The starting design is a 79-residue minibinder with three helices, modelled against a GyrI-like small molecule binding domain-containing protein from Geodermatophilaceae.

Target: MTTGLIELSDHPPQAVAVVYGHVKNSEYDDFLAAAFSDVRRLLADQHLTPAGPPFARYRATRVGLDVNAGLPVDDRFRPSGRVTAEVLPGGPAVTAPHVGDHGTVGFTYATLQEWLAGNNYQPAGDPWETYPDGGAGRTLVTVPCRPRTAHPRPQHIRP

Starting design: MTKKEVRDYFIEALENNLDDIGDLKFIFMLVWFPVDDDLSPDEVKEIYDFAKELFEDPDITPEEFVEKAKKFLKELLKE

Backbone model:
Amino acid sequence: MTTGLIELSDHPPQAVAVVYGHVKNSEYDDFLAAAFSDVRRLLADQHLTPAGPPFARYRATRVGLDVNAGLPVDDRFRPSGRVTAEVLPGGPAVTAPHVGDHGTVGFTYATLQEWLAGNNYQPAGDPWETYPDGGAGRTLVTVPCRPRTAHPRPQHIRP
Amino acid sequence: MTKKEVRDYFIEALENNLDDIGDLKFIFMLVWFPVDDDLSPDEVKEIYDFAKELFEDPDITPEEFVEKAKKFLKELLKE
């Protein structure tokens, strides 16, 4: 089984320290490793401890991926060089663990999208992956979401 | 985006990422996130049903995946 239990929950926004890259899929493992190392070094130089495990947020483009990769933070840090400050969105999100190699992660994304459609939700932004074991073992896939309206465009009328 | 623009966007993404079947499966599902507002719930379900069938095929090659995905996209998103 490649997709574990799906959980819908409401999350606070999460400040993160990240490195941005535009990379091909074949390059992203090397990119993630370098990004995580750069962020860990910056935080250590500023005597800060990461607030949790490393993560990467992805947006597919016509050519390659836009990736923000790094670590969550609880304290302000001083951005430097390639390391910048971003915020993962708060609000509703679905999360599921993915077990197995990267070659099967597409099934977890498909399962989450089916779950969202079946429960009258839709994605509300780019997904991200959390690596609790530092890139070995489990991958937690998170998709921010919002209720899908029964009628087109009620949100176009909101104050 | 129009359906033609969405279709062409995905075909280009698939063609630019032909290196590995796992990468294609990941890219195919990830490209829907930026365009979710352009799709109906029925279209999302058809995408999932298509993906499930192809992702469960242990023998599919990258070339076969791309050919089937392009045919699917042309039918799903025709104007």

The binder's second helix lays Phe26, Met29, Leu30 and Phe33 across the target's strands and the helix bearing Tyr109. Its first helix runs beside the target's Arg62 loop, and its third meets the target's helix from Gly106 to Ala117. All structures and binding effects here are computed, so however plausible, they remain unmeasured predictions.

Each trial alters the binder and is compared with the running best, which stays in place unless the variant improves on it.

## Trial 1: Asn17 and Phe26

What happens with lysine in place of Asn17 and tyrosine in place of Phe26? The loop asparagine grazes the target's Gly64, while the phenylalanine rests against its Tyr58, Leu65, Val105 and Tyr109.

Prediction: The pair is plainly damaging, and no reliable pose emerges. A hydroxyl may be costly in that nonpolar pocket, though the lysine could also contribute.

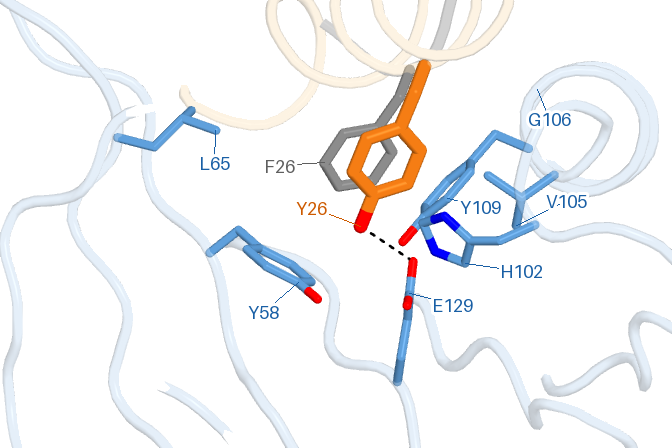
Tyrosine in place of Phe26 near the target's Tyr58, Leu65 and Tyr109, with the old side chain gray, the new orange and target residues blue. Throughout, dashed lines are the polar contacts of just the one model drawn; only those that persist from model to model count as bonds in the text.

## Trial 2: Asp19 and Tyr48

How does the binder fare with glycine in place of Asp19 and glutamate in place of Tyr48? The aspartate has no lasting target contact. The tyrosine covers the target's Ala110, Thr111 and Glu114, hydrogen bonding to the last.

Prediction: Severe damage is expected, with the placement uncertain. Glutamate may repel the target's Glu114, and glycine may loosen the binder's loop.

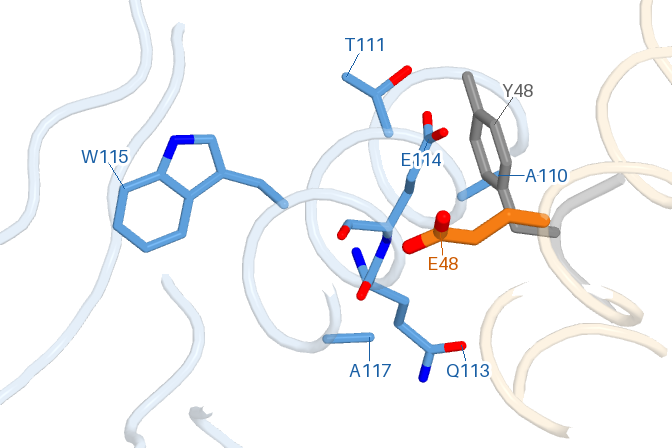
Glutamate in place of Tyr48, with the target's Ala110, Gln113 and Glu114.

## Trial 3: Lys25 and Leu30

What about glutamate in place of Lys25 and phenylalanine in place of Leu30? The lysine skims the target's Gly106, and the leucine nestles among its Tyr58, Ala60, Tyr109 and Pro127.

Prediction: These changes are heavily damaging, leaving no dependable model of the complex. The ring may be too bulky for leucine's space, but the charge reversal is not tested separately.

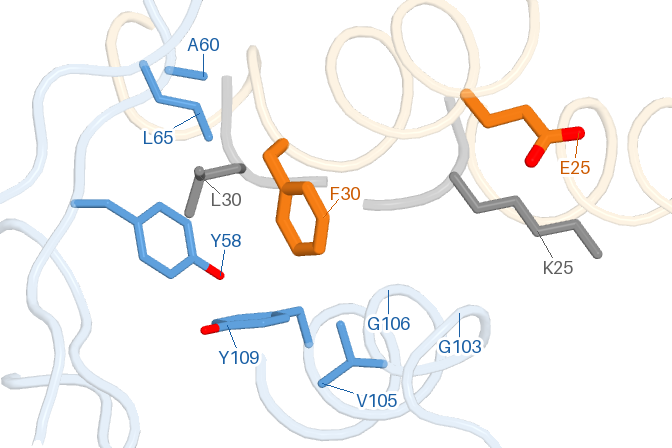
Phenylalanine in place of Leu30 and glutamate in place of Lys25, with the target's Tyr58, Gly106 and Tyr109.

## Trial 4: Glu12

What does arginine in place of Glu12 do? This first-helix glutamate lies against the target's Arg62 and forms a salt bridge with it.

Prediction: The change is clearly damaging, and the binder finds no convincing position. An attraction has probably become a repulsion between two positive charges.

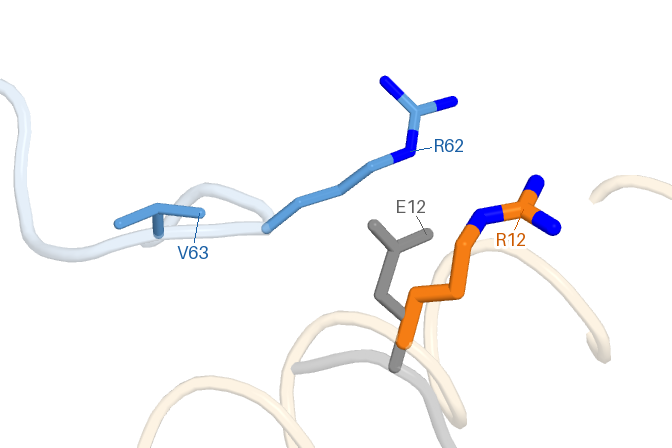
Arginine in place of Glu12, beside the target's Arg62 and Val63.

## Trial 5: Leu30 and Val31

What follows from glutamine in place of Leu30 and glycine in place of Val31? Both second-helix residues touch the target's Ala60, and the leucine also reaches Tyr58, Tyr109 and Pro127.

Prediction: The result is severely damaging, with no trustworthy pose. Glutamine brings a polar amide into a greasy patch, while glycine removes packing and tends to weaken helices. Either could be responsible.

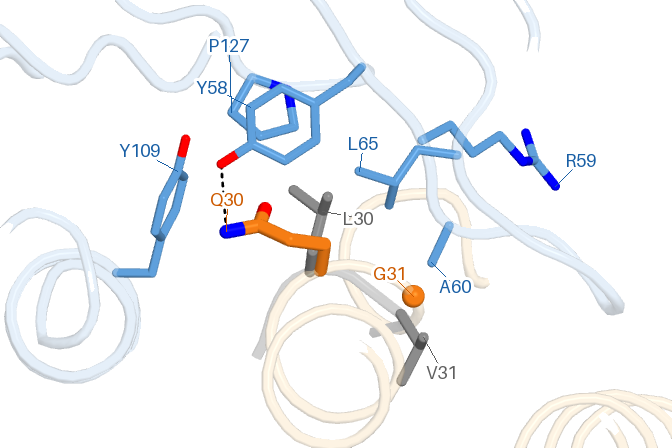
Glutamine in place of Leu30 and glycine in place of Val31, with the target's Tyr58, Ala60 and Pro127.

## Trial 6: Asn16 and Phe26

What if aspartate in place of Asn16 accompanies tyrosine in place of Phe26? The asparagine hydrogen bonds to the backbone of the target's Arg62, and the phenylalanine occupies the pocket by Tyr58 and Leu65.

Prediction: Plain damage results, and the docking is unresolved. Aspartate lacks asparagine's hydrogen bond donor, which may matter. Tyrosine has now appeared in two weaker variants, casting suspicion on it without isolating it.

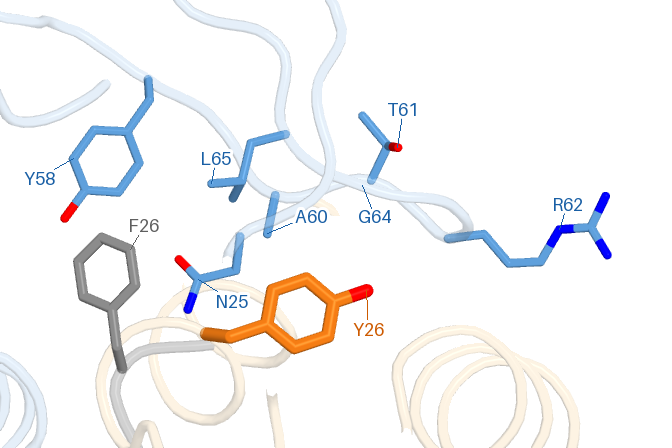
Tyrosine in place of Phe26, with the target's Tyr58, Ala60 and Leu65.

## Trial 7: Ile27

How does proline in place of Ile27 behave? The isoleucine leans from the second helix onto the target's Leu65.

Prediction: Proline is distinctly damaging and yields no settled pose. Lacking a backbone NH, it probably distorts the helix that presents the main nonpolar side chains.

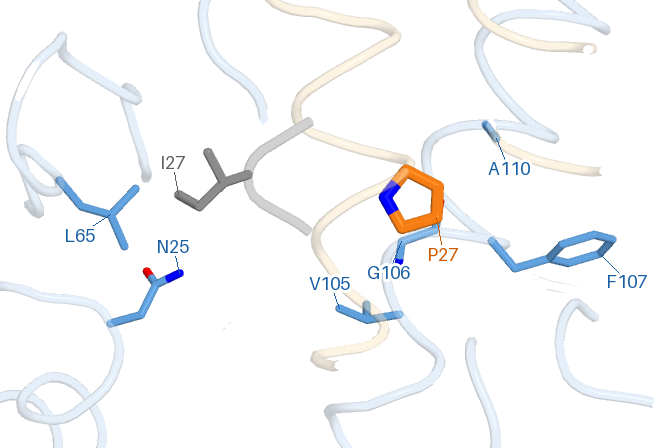
Proline in place of Ile27, with the target's Asn25 and Leu65.

## Trial 8: Gly22 and Tyr48

What comes of asparagine in place of Gly22 and glutamine in place of Tyr48? The glycine only brushes the target's Gly103, while the tyrosine packs along its helix and bonds to Glu114.

Prediction: The pair is strongly advantageous and becomes the running best. Asn22 hydrogen bonds to the backbone of the target's Gly103, and Gln48 to its Gln113. Neutral amides may suit these polar edges, though the credit cannot be divided. The binder's Asp19 also gains a bond to the target's Asn25.

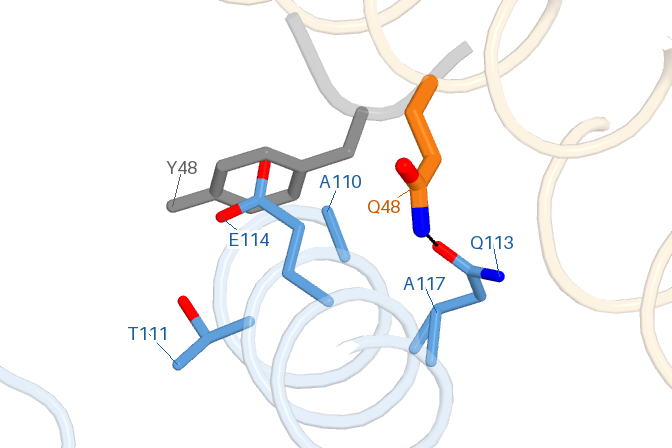
Glutamine in place of Tyr48, with the target's Gln113 and Glu114.

## Trial 9: Asn17 and Gln48

What is the effect of threonine in place of Asn17 and lysine in place of Gln48? The asparagine lightly touches the target's Asn25 and Arg62 loop, and the glutamine bonds to its Gln113.

Prediction: Together they are very damaging. Thr17 makes only glancing contact, while Lys48 trades the Gln113 bond for a salt bridge with the target's Glu114. An exposed salt bridge may be poor compensation, or threonine may disturb the loop.

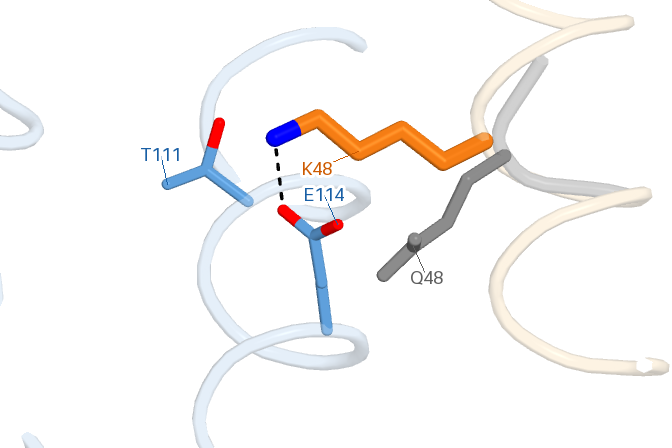
Lysine in place of Gln48, with the target's Thr111 and Glu114.

## Trial 10: Asn17 and Met29

How do serine in place of Asn17 and isoleucine in place of Met29 compare? The asparagine sits at the interface's fringe, while the methionine lies along the target's Tyr109, Ala110 and Gln113.

Prediction: This variant is also heavily damaging. Ser17 has no persistent contact, and Ile29 keeps Tyr109 and Ala110 but loses Gln113. The shorter, branched side chain may fit less well, although serine's share is unknown.

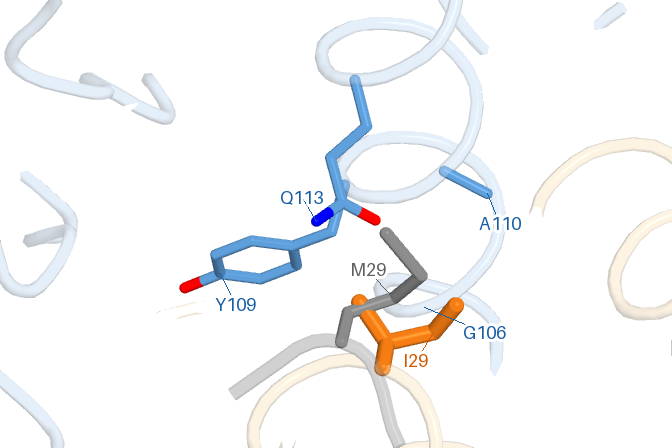
Isoleucine in place of Met29, with the target's Tyr109, Ala110 and Gln113.

## Trial 11: Tyr9

What happens with leucine in place of Tyr9? This first-helix tyrosine hydrogen bonds to the backbone of the target's Ala60.

Prediction: Leucine is clearly advantageous and joins the running best. It gives up the bond and settles against the target's Thr61 and Arg62, suggesting that compact nonpolar packing is worth more here. The binder's Asp19 and Asn22 lose their hydrogen bonds too, as they do in the previous two trials, so those losses alone do not explain the earlier damage.

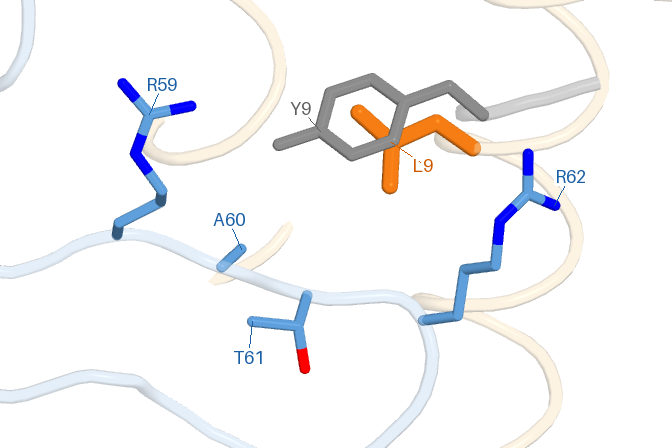
Leucine in place of Tyr9, with the target's Ala60, Thr61 and Arg62.

## Trial 12: Leu30 and Ser40

What about tyrosine in place of Leu30 and glutamate in place of Ser40? The leucine now contacts the target's Tyr58, Tyr109 and Pro127, while the loop serine makes no regular contact.

Prediction: The damage is severe, and no credible pose is found. Every replacement of Leu30 so far has come with a second change, but together they suggest a site wanting a medium-sized aliphatic side chain.

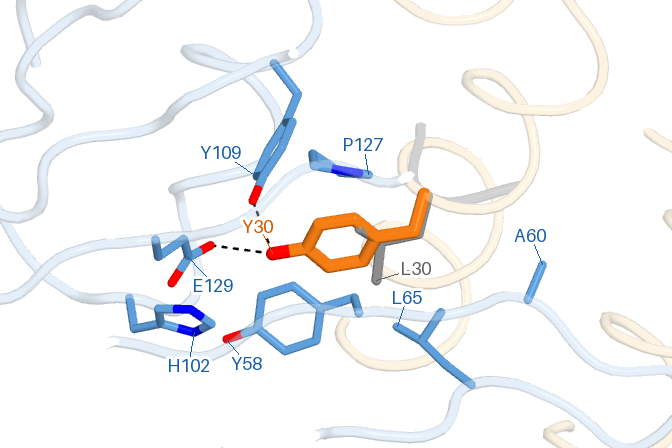
Tyrosine in place of Leu30, among the target's Tyr58, Tyr109 and Pro127.

## Trial 13: Asp23 and Phe55

What do tyrosine in place of Asp23 and tryptophan in place of Phe55 bring? The aspartate hydrogen bonds to the target's Asn25, and the third-helix phenylalanine rests on its Phe107 and Ala110.

Prediction: They are severely damaging, and the binder shifts. Tyr23 bonds to the backbone of the target's Val23 and Leu65, and Trp55 moves onto its Thr104, Gly106 and Phe107. The binder's Met29 and Trp32 both leave the target's Gln113, so the larger rings may gain local contacts at the expense of the overall fit.

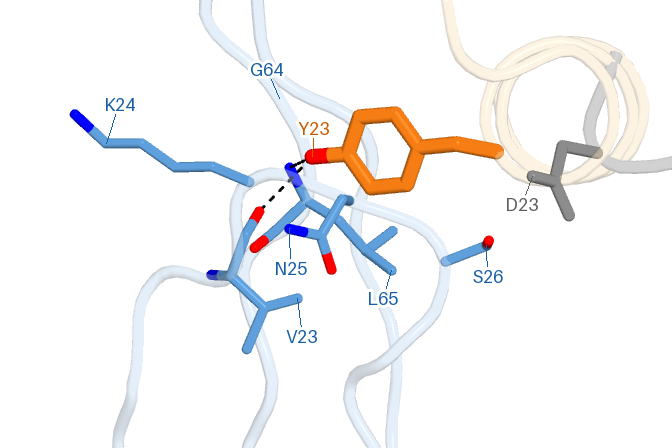
Tyrosine in place of Asp23, with the target's Val23, Asn25 and Leu65.

## Trial 14: Phe55

How does tyrosine in place of Phe55 fare? The existing ring covers the target's Phe107 and Ala110.

Prediction: One added hydroxyl is greatly damaging. The pose moves, and Tyr55 touches Gly106 and Phe107 but no longer Ala110. Like tryptophan, tyrosine may be too large or too polar for this patch.

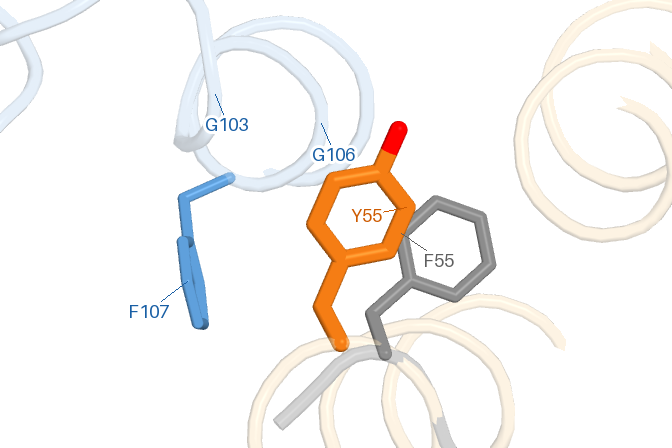
Tyrosine in place of Phe55, with the target's Gly106 and Phe107.

## Trial 15: Phe26 and Phe33

What follows from leucine in place of both Phe26 and Phe33? The first ring contacts the target's Tyr28, Tyr58, Val105 and Tyr109, and the second its Tyr109, Gln113, Pro123, Pro127 and Val143.

Prediction: The exchange is badly damaging and displaces the binder. Leu26 touches just Leu65 and Tyr109, and Leu33 just the two prolines. Smaller side chains probably leave one or both pockets underfilled.

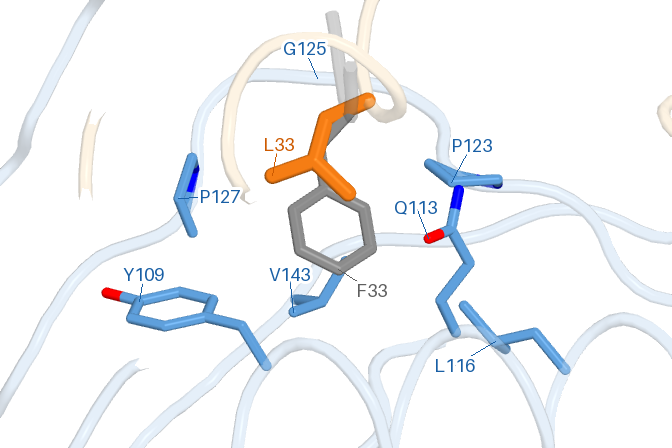
Leucine in place of Phe33, with the target's Tyr109, Pro123, Pro127 and Val143.

## Trial 16: Leu9 and Ala13

What comes of proline in place of Leu9 and aspartate in place of Ala13? The leucine presses against the target's Thr61 and Arg62, which the alanine only skims.

Prediction: Heavy damage is expected, with the binder's position in doubt. Both newcomers are poor mid-helix residues, proline especially, and may unsettle the first helix.

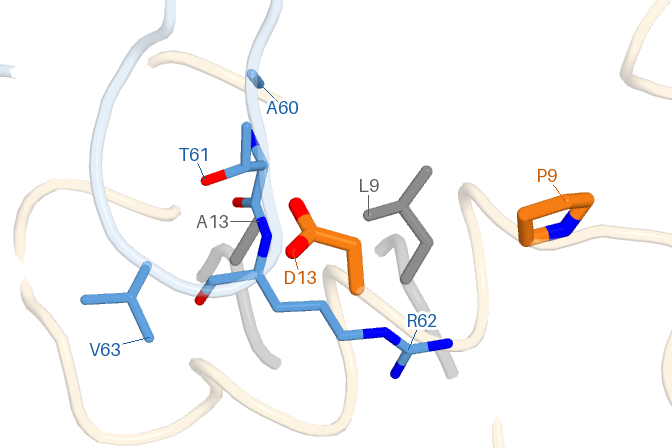
Proline in place of Leu9 and aspartate in place of Ala13, with the target's Thr61 and Arg62.

## Trial 17: Pro34 and Asp38

What is the effect of glutamine in place of Pro34 and tyrosine in place of Asp38? The second-helix proline grazes the target's Arg59, Gly125 and Asp126, and the loop aspartate has no stable contact.

Prediction: The pair is plainly advantageous and enters the running best. Gln34 packs against the target's Arg59 and Ala60 and bonds to the Ala60 backbone. Tyr38 merely brushes the target's Pro152 and Gln155, but the binder's neighbouring Asp37 gains a salt bridge and backbone bond with its Arg153. These contacts, or a more regular helix without proline, could explain the gain.

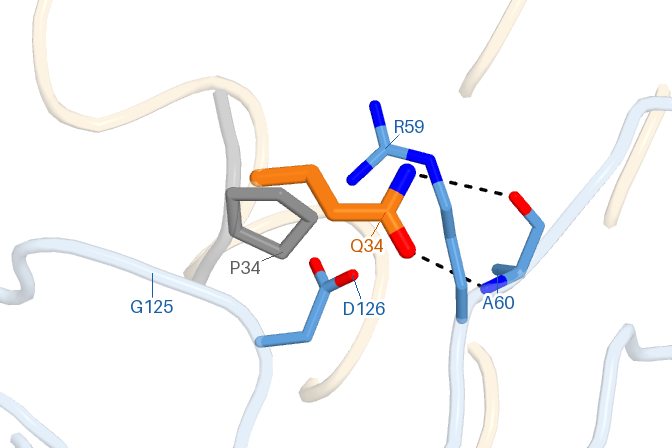
Glutamine in place of Pro34, with the target's Arg59 and Ala60.

## Trial 18: Asn17 and Ile27

How do alanine in place of Asn17 and methionine in place of Ile27 fare? The asparagine lightly touches the target's Asn25 and Gly64, and the isoleucine now only grazes its Leu65.

Prediction: The changes are tolerated, with about the same expected binding, and are not kept. Ala17 still skims Asn25, while Met27 reaches the target's Asn25, Ala60 and Leu65. The contacts do not explain why this extra packing brings no gain.

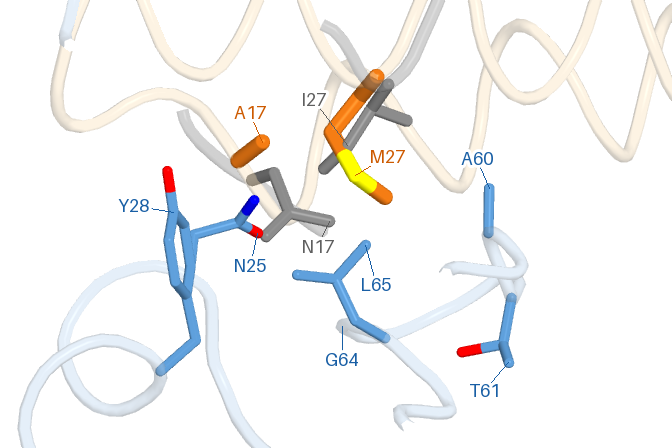
Methionine in place of Ile27 and alanine in place of Asn17, with the target's Asn25, Ala60 and Leu65.

## What this target wants

The overall best design comes from trial 17 and carries Leu9, Asn22, Gln34, Tyr38 and Gln48. It is predicted to bind far better than the start, with a confidently modelled interface.

Final design: MTKKEVRDLFIEALENNLDDINDLKFIFMLVWFQVDDYLSPDEVKEIQDFAKELFEDPDITPEEFVEKAKKFLKELLKE

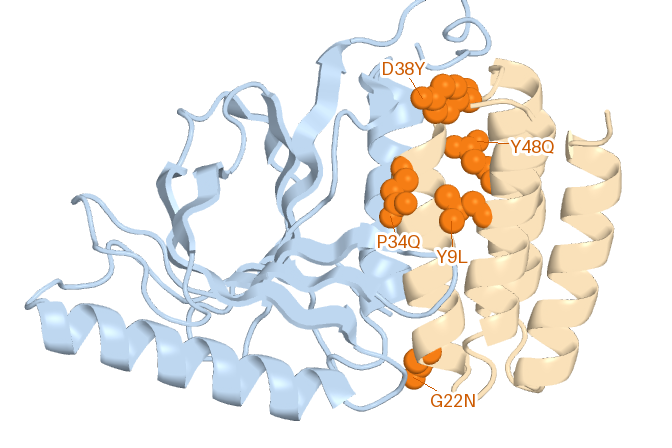
The whole final complex, with the target pale blue, the binder pale orange and side chains that differ from the start as orange spheres.

The predictions favor a closely fitted nonpolar core around the target's Tyr58 and Tyr109: phenylalanine at binder positions 26 and 33, methionine at 29 and leucine at 30. Phe55 extends this packing to the target's Phe107 and Ala110. Much of the core evidence comes from paired changes, so it is firmer for the group than for any one residue.

Around that core, the models favor Leu9 and an acidic Glu12 against the target's Arg62, and Asp37 facing its Arg146 and Arg153. Neutral amides suit the rim, with Asn16 and Gln34 bonding to target backbone, Asn22 resting on the target's Gly103 and Gln48 bonding to its Gln113.

They argue against proline within the contact helices, a positive charge at position 12, and larger or more polar rings at 55. Less certainly, they disfavor either charge at 48, aromatic or polar residues at 30, tyrosine at 26, and smaller side chains at 26 and 33.